A helical minibinder for a Thermotogota transcriptional repressor

The surface our binder covers is one face of a helix, where leucines sit among basic side chains, together with the loops beside it. It belongs to a transcriptional repressor from a Thermotogota bacterium, possibly just one domain of that protein. Every structure and binding outcome here is computed, and none is measured.

Here is the target: MYKMTKIRREVLKVVSLSEQPTTAEDIHAALRGHANLASIYRALNWLEDMEYIKSVSFGSGPRYFFSKEKHYHFLLCKVCGKIQVIAECPLNTHINDFEKRYGFTVSDHVLYFRGVCKECKKRGKRRN

And here is the starting binder, 85 residues long: DVLEKMFDILDKFFDEMEEIAKNNDLNIVKKEFSKALEQAEEKIEELRKGSKGDKEVNNIYQLLIFIMKAIFEEMLAEKEASKQQ

This is the structural model for those sequences.
């Protein structure tokens, strides 16, 4: 029962094939009612525990899941919780420089930016 | 589409492993598990080679090979544990 069950394989497939990080609700919609949200959360937790996928969450917002091998950076709206994915790594040249200068081998890094999205900026401008 | 075919291979591999696991003869199960894994690995490798250099295909390939080996070891360990009872 703790193996790669059908629901776990289906959830992994949806997460792995998505071009962007996904929420449990996104996966539920992609599976078209073949699995309930509770089963999807259990599969996601198991897949993350096994390190087949990763997740990120920001404050009270939903968890966003993506394949273990993906390298994403994020713009997070601190007002509405929306994320914008940055697929490119903005640190590559700096990481190379750090390795040279400090004799360090960098194996991983975490980067996201907090701010206000375009829509929330419009609302803020209309409010005093 | 290549990635969907890779996941189809994973599903077929798991289905084959479950069918093999119904046999109570551990020696037969070990042999057939190894054969199923080798065949699935060959099929996925053929898809990877056909995609030549696609980074996403290579990444998913490595993940699925890792998962299939983990399935193999987990299911074999379960069969071995049930024989010791």
């Amino acid at each position: 029962m703790y193996k790669m069950t059908k629901i776990r394989r289906e959830v992994l497939k949806v997460v792995s094939l998505s071009e962007q990080p996904t929420t449990a609700e996104d996966i539920h919609a992609a599976l078209r009612g073949h699995a309930n949200l509770a089963s999807i959360y259990r599969a996601l937790n198991w897949l993350e525990d096994m390190e087949y996928i990763k997740s990120v969450s920001f404050g009270s917002g939903p968890r966003y899941f993506f394949s273990k091998e993906k390298h994403y950076h994020f713009l997070l709206c601190k007002v509405c919780g929306k994320i914008q994915v940055i697929a490119e790594c903005p640190l590559n040249t700096h990481i190379n420089d750090f390795e040279k200068r400090y004799g360090f081998t960098v194996s991983d890094h975490v980067l996201y930016f907090r701010g206000v999205c375009k829509e929330c900026k419009k609302r803020g401008k209309r409010r005093n | 589409d290549v990635l969907e075919k890779m996941f189809d291979i994973l599903d077929k591999f798991f289905d084959e492993m479950e069918e093999i696991a119904k046999n109570n003869d551990l020696n037969i199960v070990k042999k057939e598990f190894s054969k199923a894994l080798e065949q699935a690995e060959e099929k996925i490798e053929e898809l990877r080679k056909g995609s030549k250099g696609d980074k996403e295909v290579n990444n998913i390939y490595q993940l699925l090979i890792f998962i299939m080996k983990a399935i193999f070891e987990e299911m074999l360990a379960e069969k071995e544990a049930s024989k010791q009872q």

Binder helix 1 lies against target R9, L12, K13, S16 and L17, while helix 3 reaches target K3, M4, Y52, E69 and K70. Edits are always to the binder. We compare each variant with the incumbent, the best design so far, which at first is the starting binder.

Variant 1. We begin with F7->I + I60->M + E78->R. Binder F7 rests against target L12, K13, S16 and L17, I60 grazes target S16 and E69, and E78 has no regular partner. The modelled interaction gets weaker. The variant cannot be placed reliably, so we have no new contacts to read. Isoleucine may cover less of the helix than a ring does, but any of the three edits could be responsible.

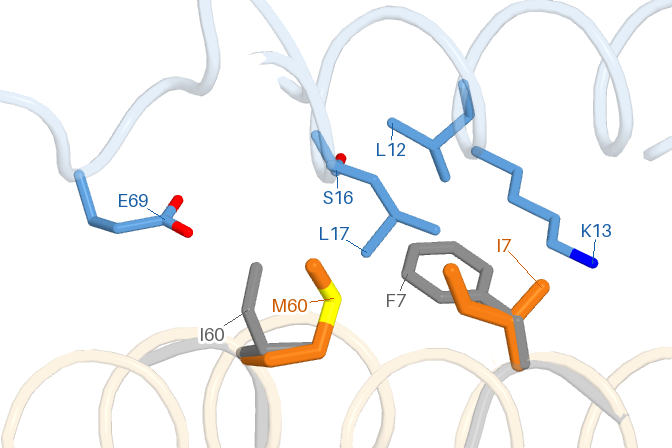
F7->I and I60->M, overlaid on the incumbent's pose near target L12, K13, S16, L17 and E69, with old side chains gray, new ones orange and target residues blue. The close-ups each come from a single predicted structure, whose polar contacts are dashed; the text follows the consensus of the predictions, so the two can differ.

Variant 2. F14->H changes a helix 1 residue that leans on target R9. Computed binding goes down, and the docking becomes uncertain. Histidine is smaller and more polar, so it probably makes a poorer cover for the arginine's long side chain.

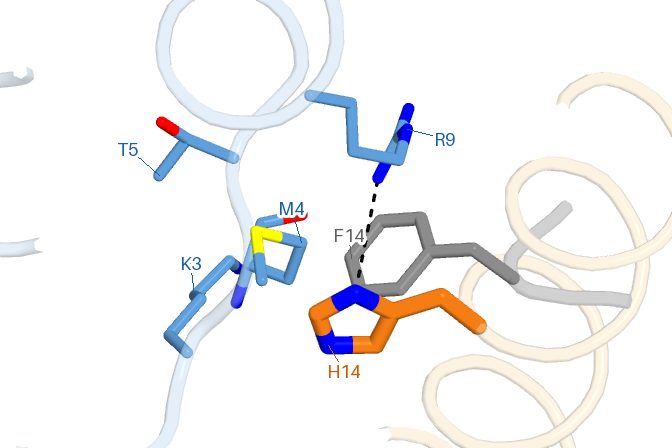
F14->H beside target K3, M4, T5 and R9.

Variant 3. Now take F7->V + D15->Y + E74->Y. Binder F7 spans the target helix, D15 makes no lasting contact, and E74, on helix 3, lies against target K3. The result is a large predicted loss, with no trustworthy arrangement of the chains. Shrinking the ring and removing two acids near a basic surface could both contribute.

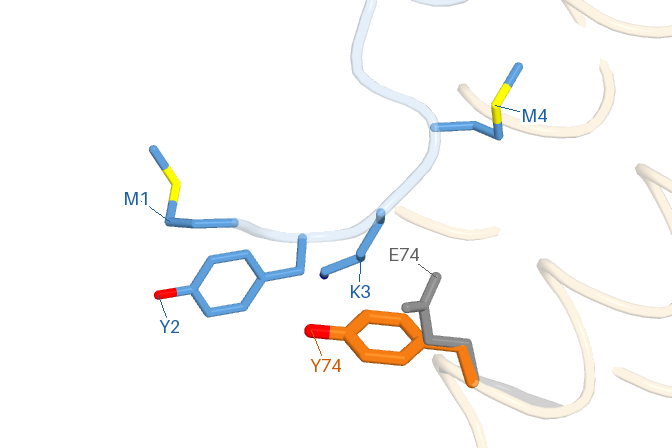
E74->Y, superposed on the incumbent's pose, with target M1, Y2, K3 and M4.

Variant 4. In D11->V + F14->Y + E74->R, binder D11 starts with a salt bridge to target R9, F14 touches that same arginine, and E74 touches target K3. Computed binding drops sharply, and the placement is unresolved. Valine cannot form the salt bridge, and arginine would bring positive charge toward a lysine. Both are plausible costs, though neither is isolated.

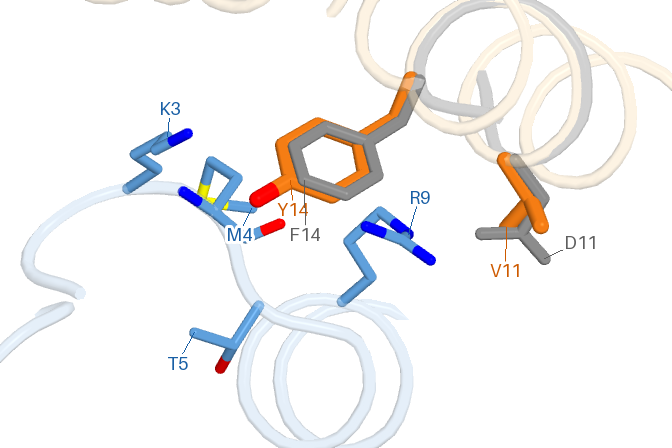
F14->Y and D11->V, set on the incumbent's pose near target K3, M4, T5 and R9.

Variant 5. L3->E alters the start of helix 1, where the binder's leucine meets target L17. This is predicted to weaken binding. We get no dependable geometry, but a charged carboxylate is probably a poor substitute in a contact between two leucines.

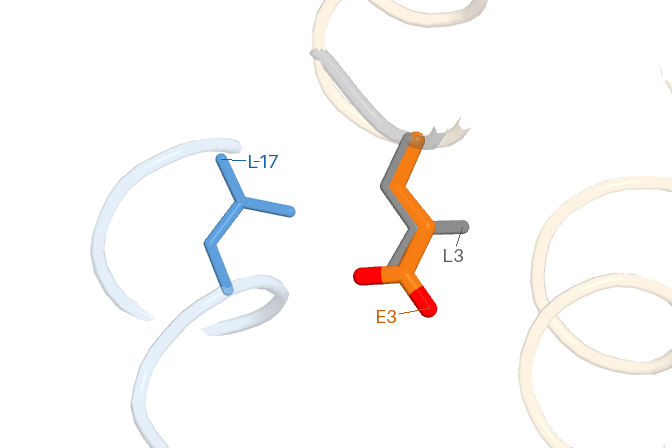
L3->E, overlaid on the incumbent's pose, next to target L17.

Variant 6. F7->M + K22->E + N27->E combines the ring on the target helix with two binder positions that have no consistent partner. We see a predicted loss, and the binder's position is in doubt. Flexible methionine may fill the ring's place poorly, although the distant edits could also act through charge or folding.

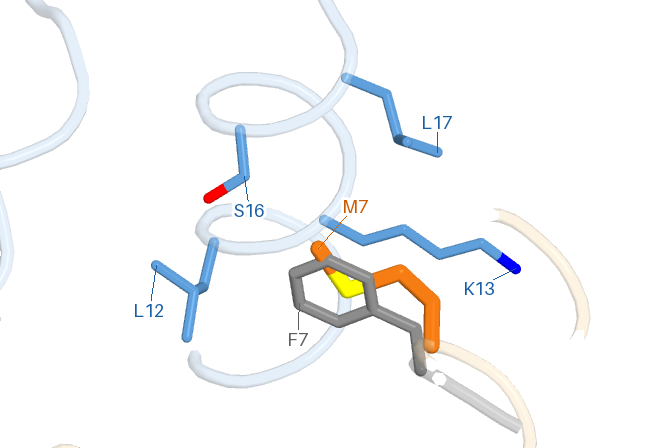
F7->M with target L12, K13, S16 and L17.

Variant 7. Consider D8->E + F14->Q + N59->H. Binder D8 brushes target K13, F14 covers target R9, and N59 sits against target E69. The modelled interaction weakens, leaving no reliable contacts. Glutamine at 14 recalls the polar histidine there, which suggests a shared cause without proving one.

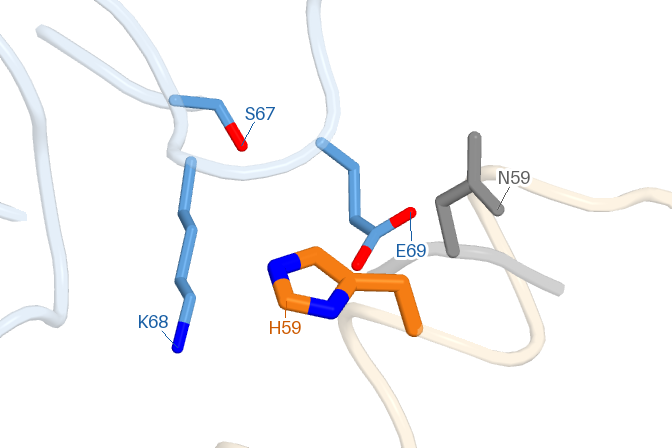
N59->H near target S67, K68 and E69.

Variant 8. With F7->V + S51->H + E56->R, the old residues are the ring on the target helix, a helix 2 serine without a regular partner, and a glutamate salt-bridged to target K70. Computed binding falls, and no clear docking emerges. The charge reversal might repel K70, but its effect is mixed with those of the other edits.

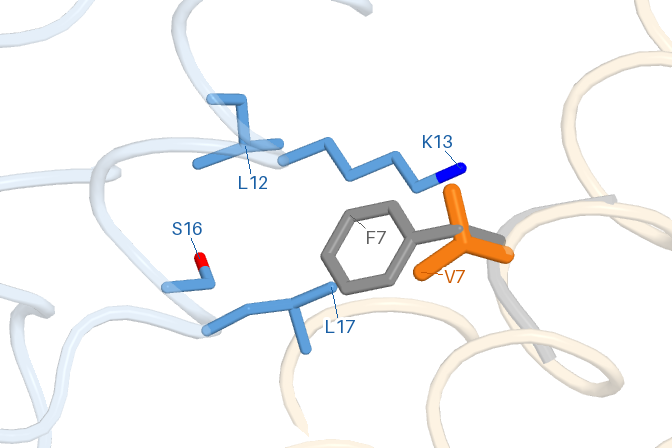
F7->V, placed on the incumbent's pose, against target L12, K13, S16 and L17.

Variant 9. Here is F7->V alone, replacing the ring that touches target L12, K13, S16 and L17. The prediction is weaker binding, again without a settled placement. Valine is probably too short to span that patch. This edit could therefore account for variant 8, while the larger loss in variant 3 suggests an added cost from D15->Y, E74->Y or both.

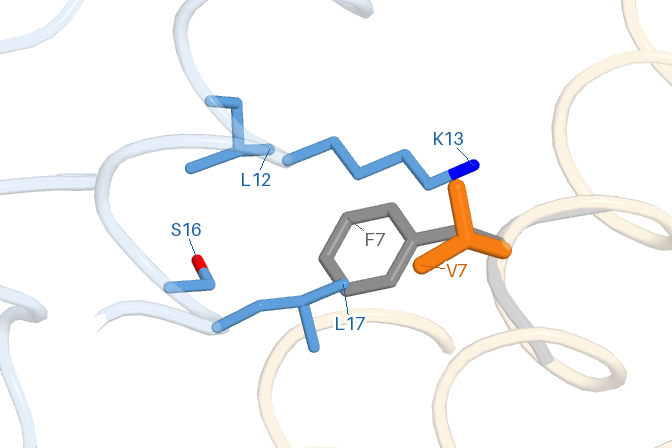
The single edit F7->V, superposed on the incumbent's pose, with target L12, K13, S16 and L17.

Variant 10. In D15->E + I60->R + A70->E, only binder I60 starts with even a light contact, to target S16 and E69. The modelled interaction becomes weaker. The structure is too uncertain to interpret, and the original contacts do little to explain the result.

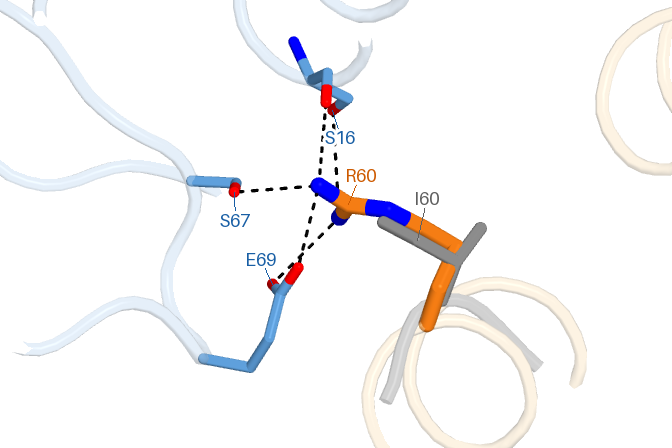
I60->R near target S16, S67 and E69.

Variant 11. F7->N + D15->N + M75->K changes the ring over the target's leucines and two binder residues lacking stable contacts. Binding is predicted to weaken greatly, and no credible complex results. Small, polar asparagine seems ill suited to leucines, and the other edits shift the binder's charge toward positive against an already basic site.

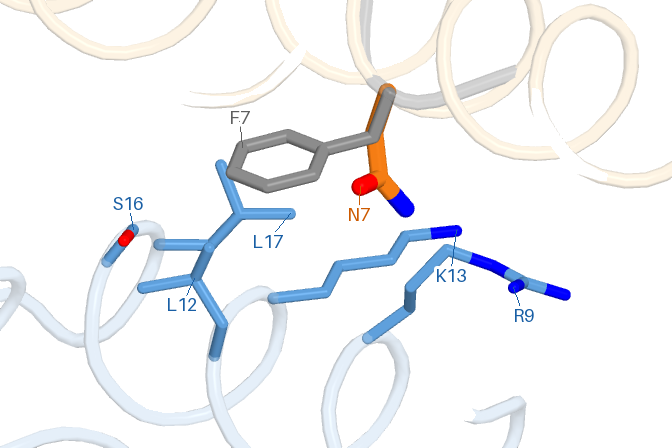
F7->N, overlaid on the incumbent's pose, with target R9, L12, K13, S16 and L17.

Variant 12. E74->L replaces the helix 3 glutamate that rests on target K3. Computed binding goes down, with the placement left unclear. Leucine, tyrosine and arginine have now all appeared here in losing variants, so the negative charge may help, even though the original contact is not a salt bridge.

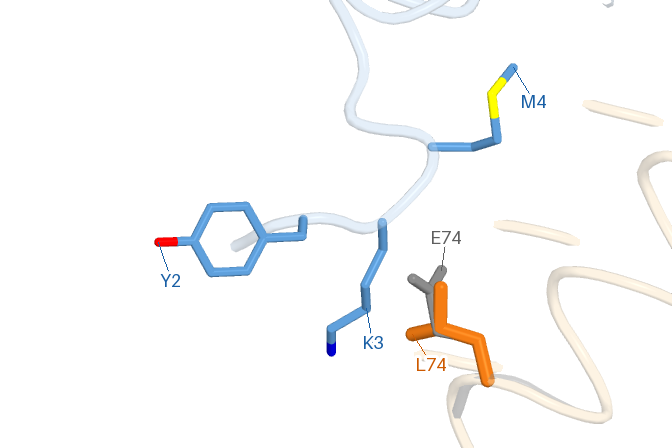
E74->L, set on the incumbent's pose, beside target Y2, K3 and M4.

Variant 13. Next comes F7->T + E56->I + L63->Y. Binder F7 covers the target helix, E56 pairs with target K70, and L63 contacts target Y52. This gives a large predicted loss and no dependable docking. Threonine probably shares valine's short reach, and the missing salt bridge or bulkier tyrosine may add to the cost.

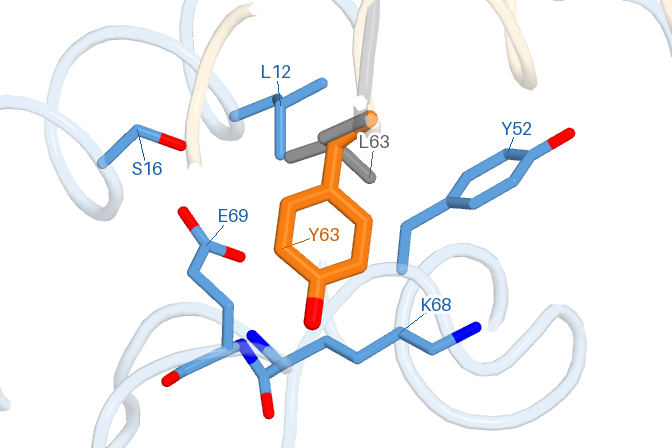
L63->Y, superposed on the incumbent's pose, among target L12, S16, Y52, K68 and E69.

Variant 14. L10->F changes a helix 1 leucine that contacts target R9. The modelled interaction gets much stronger, and this becomes the incumbent. Binder F10 reaches target M4 and L12 as well as R9, so the ring likely fills space that leucine left open. Elsewhere, binder D15 gains a salt bridge to R9, L63 trades target Y52 for K68, and E74 loses its contact with target K3.

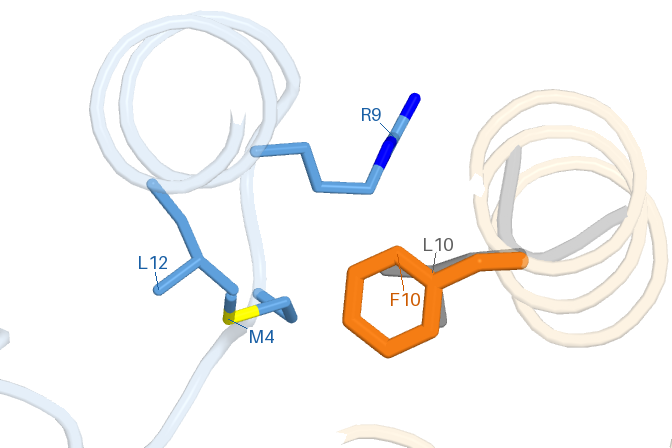
L10->F with target M4, R9 and L12.

Variant 15. On that background we have F14->W + Q62->N + I71->G. Binder F14 now touches target M4 and R9, Q62 has no regular partner, and I71 skims target Y2, M4, W46 and Y52. The outcome is a predicted gain, and all three edits carry forward. W14 keeps M4 and R9 and adds Y2, while N62 just reaches target E69 and G71 only grazes Y2. Binder I60, L63 and F66 gain target L17, E69 and K68 respectively, while F7 loses S16, F10 loses M4 and N59 loses E69. The broader ring may help, and glycine may make room, but we cannot divide the credit.

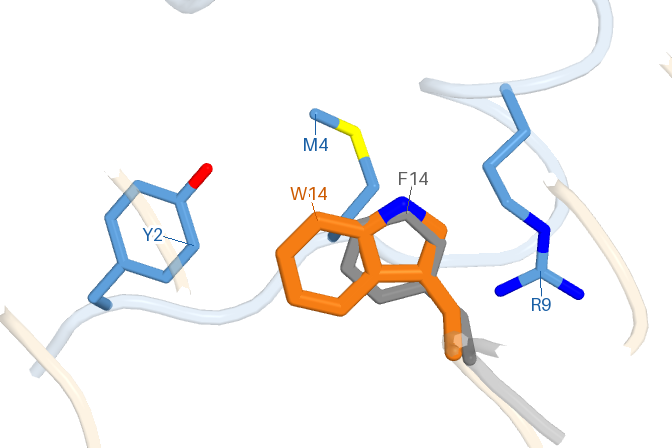
F14->W with target Y2, M4 and R9.

Variant 16. E56->K + I60->L + G71->V lies wholly on helix 3. In the incumbent, E56 brushes target L17, I60 rests on target S16 and L17, and G71 lightly touches target Y2. The set is predicted to weaken binding, so the incumbent stays. K56 forms a salt bridge to target E19, L60 keeps only L17, and V71 meets target M4 and Y52. Binder F10 and I67 also gain M4, and N62 settles against target E69. However, W14 loses Y2, and binder E78 loses its hydrogen bond to the Y2 backbone. Perhaps the hold on the target's N-terminus is worth more than these additions.

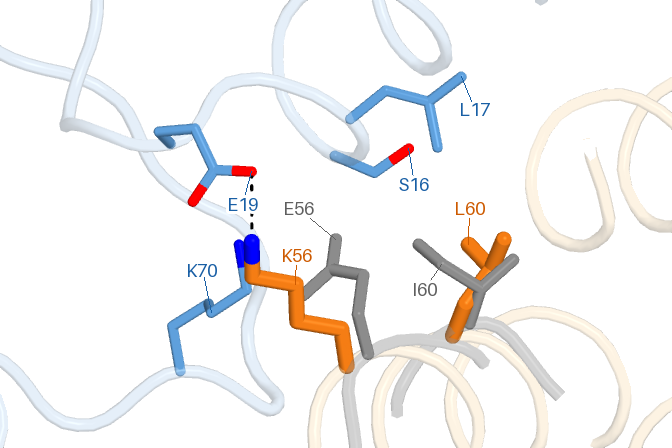
I60->L and E56->K near target S16, L17, E19 and K70.

The best design overall is variant 15, carrying L10->F + F14->W + Q62->N + I71->G. Its computed binding is far stronger than the start's, and its interface is predicted with confidence.

Its sequence is: DVLEKMFDIFDKFWDEMEEIAKNNDLNIVKKEFSKALEQAEEKIEELRKGSKGDKEVNNIYNLLIFIMKAGFEEMLAEKEASKQQ

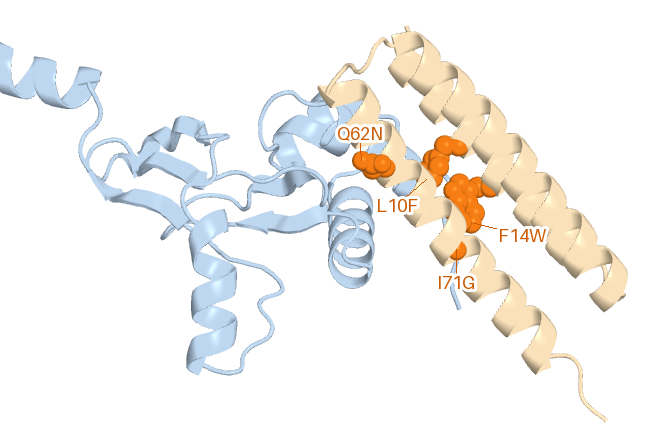
The whole final complex, with the target pale blue, the binder pale orange and side chains that differ from the start as orange spheres.

So what does this target want? The predictions favor a row of aromatics on binder helix 1: F7 over target L12, K13 and L17, F10 against R9 and L12, and W14 across Y2, M4 and R9. The ring at 10 has the clearest support, while tryptophan at 14 arrives only alongside other edits. Around this row, the favored design keeps hydrophobic L3 on target L17 and pairs acids with bases, binder D11 and D15 with R9, and E4 with K13.

On helix 3, it uses nonpolar I60, L63, F66 and I67 to cover target L12, S16, L17, Y52, K68 and E69. Binder E74, M75 and E78 gather around target Y2, with E78 bonding to its backbone. The predictions argue against small or polar side chains at 7 and 14, a carboxylate at 3 and leucine at 74. More tentatively, they discourage removing acids near this basic surface, or adding contacts at the expense of those to target Y2.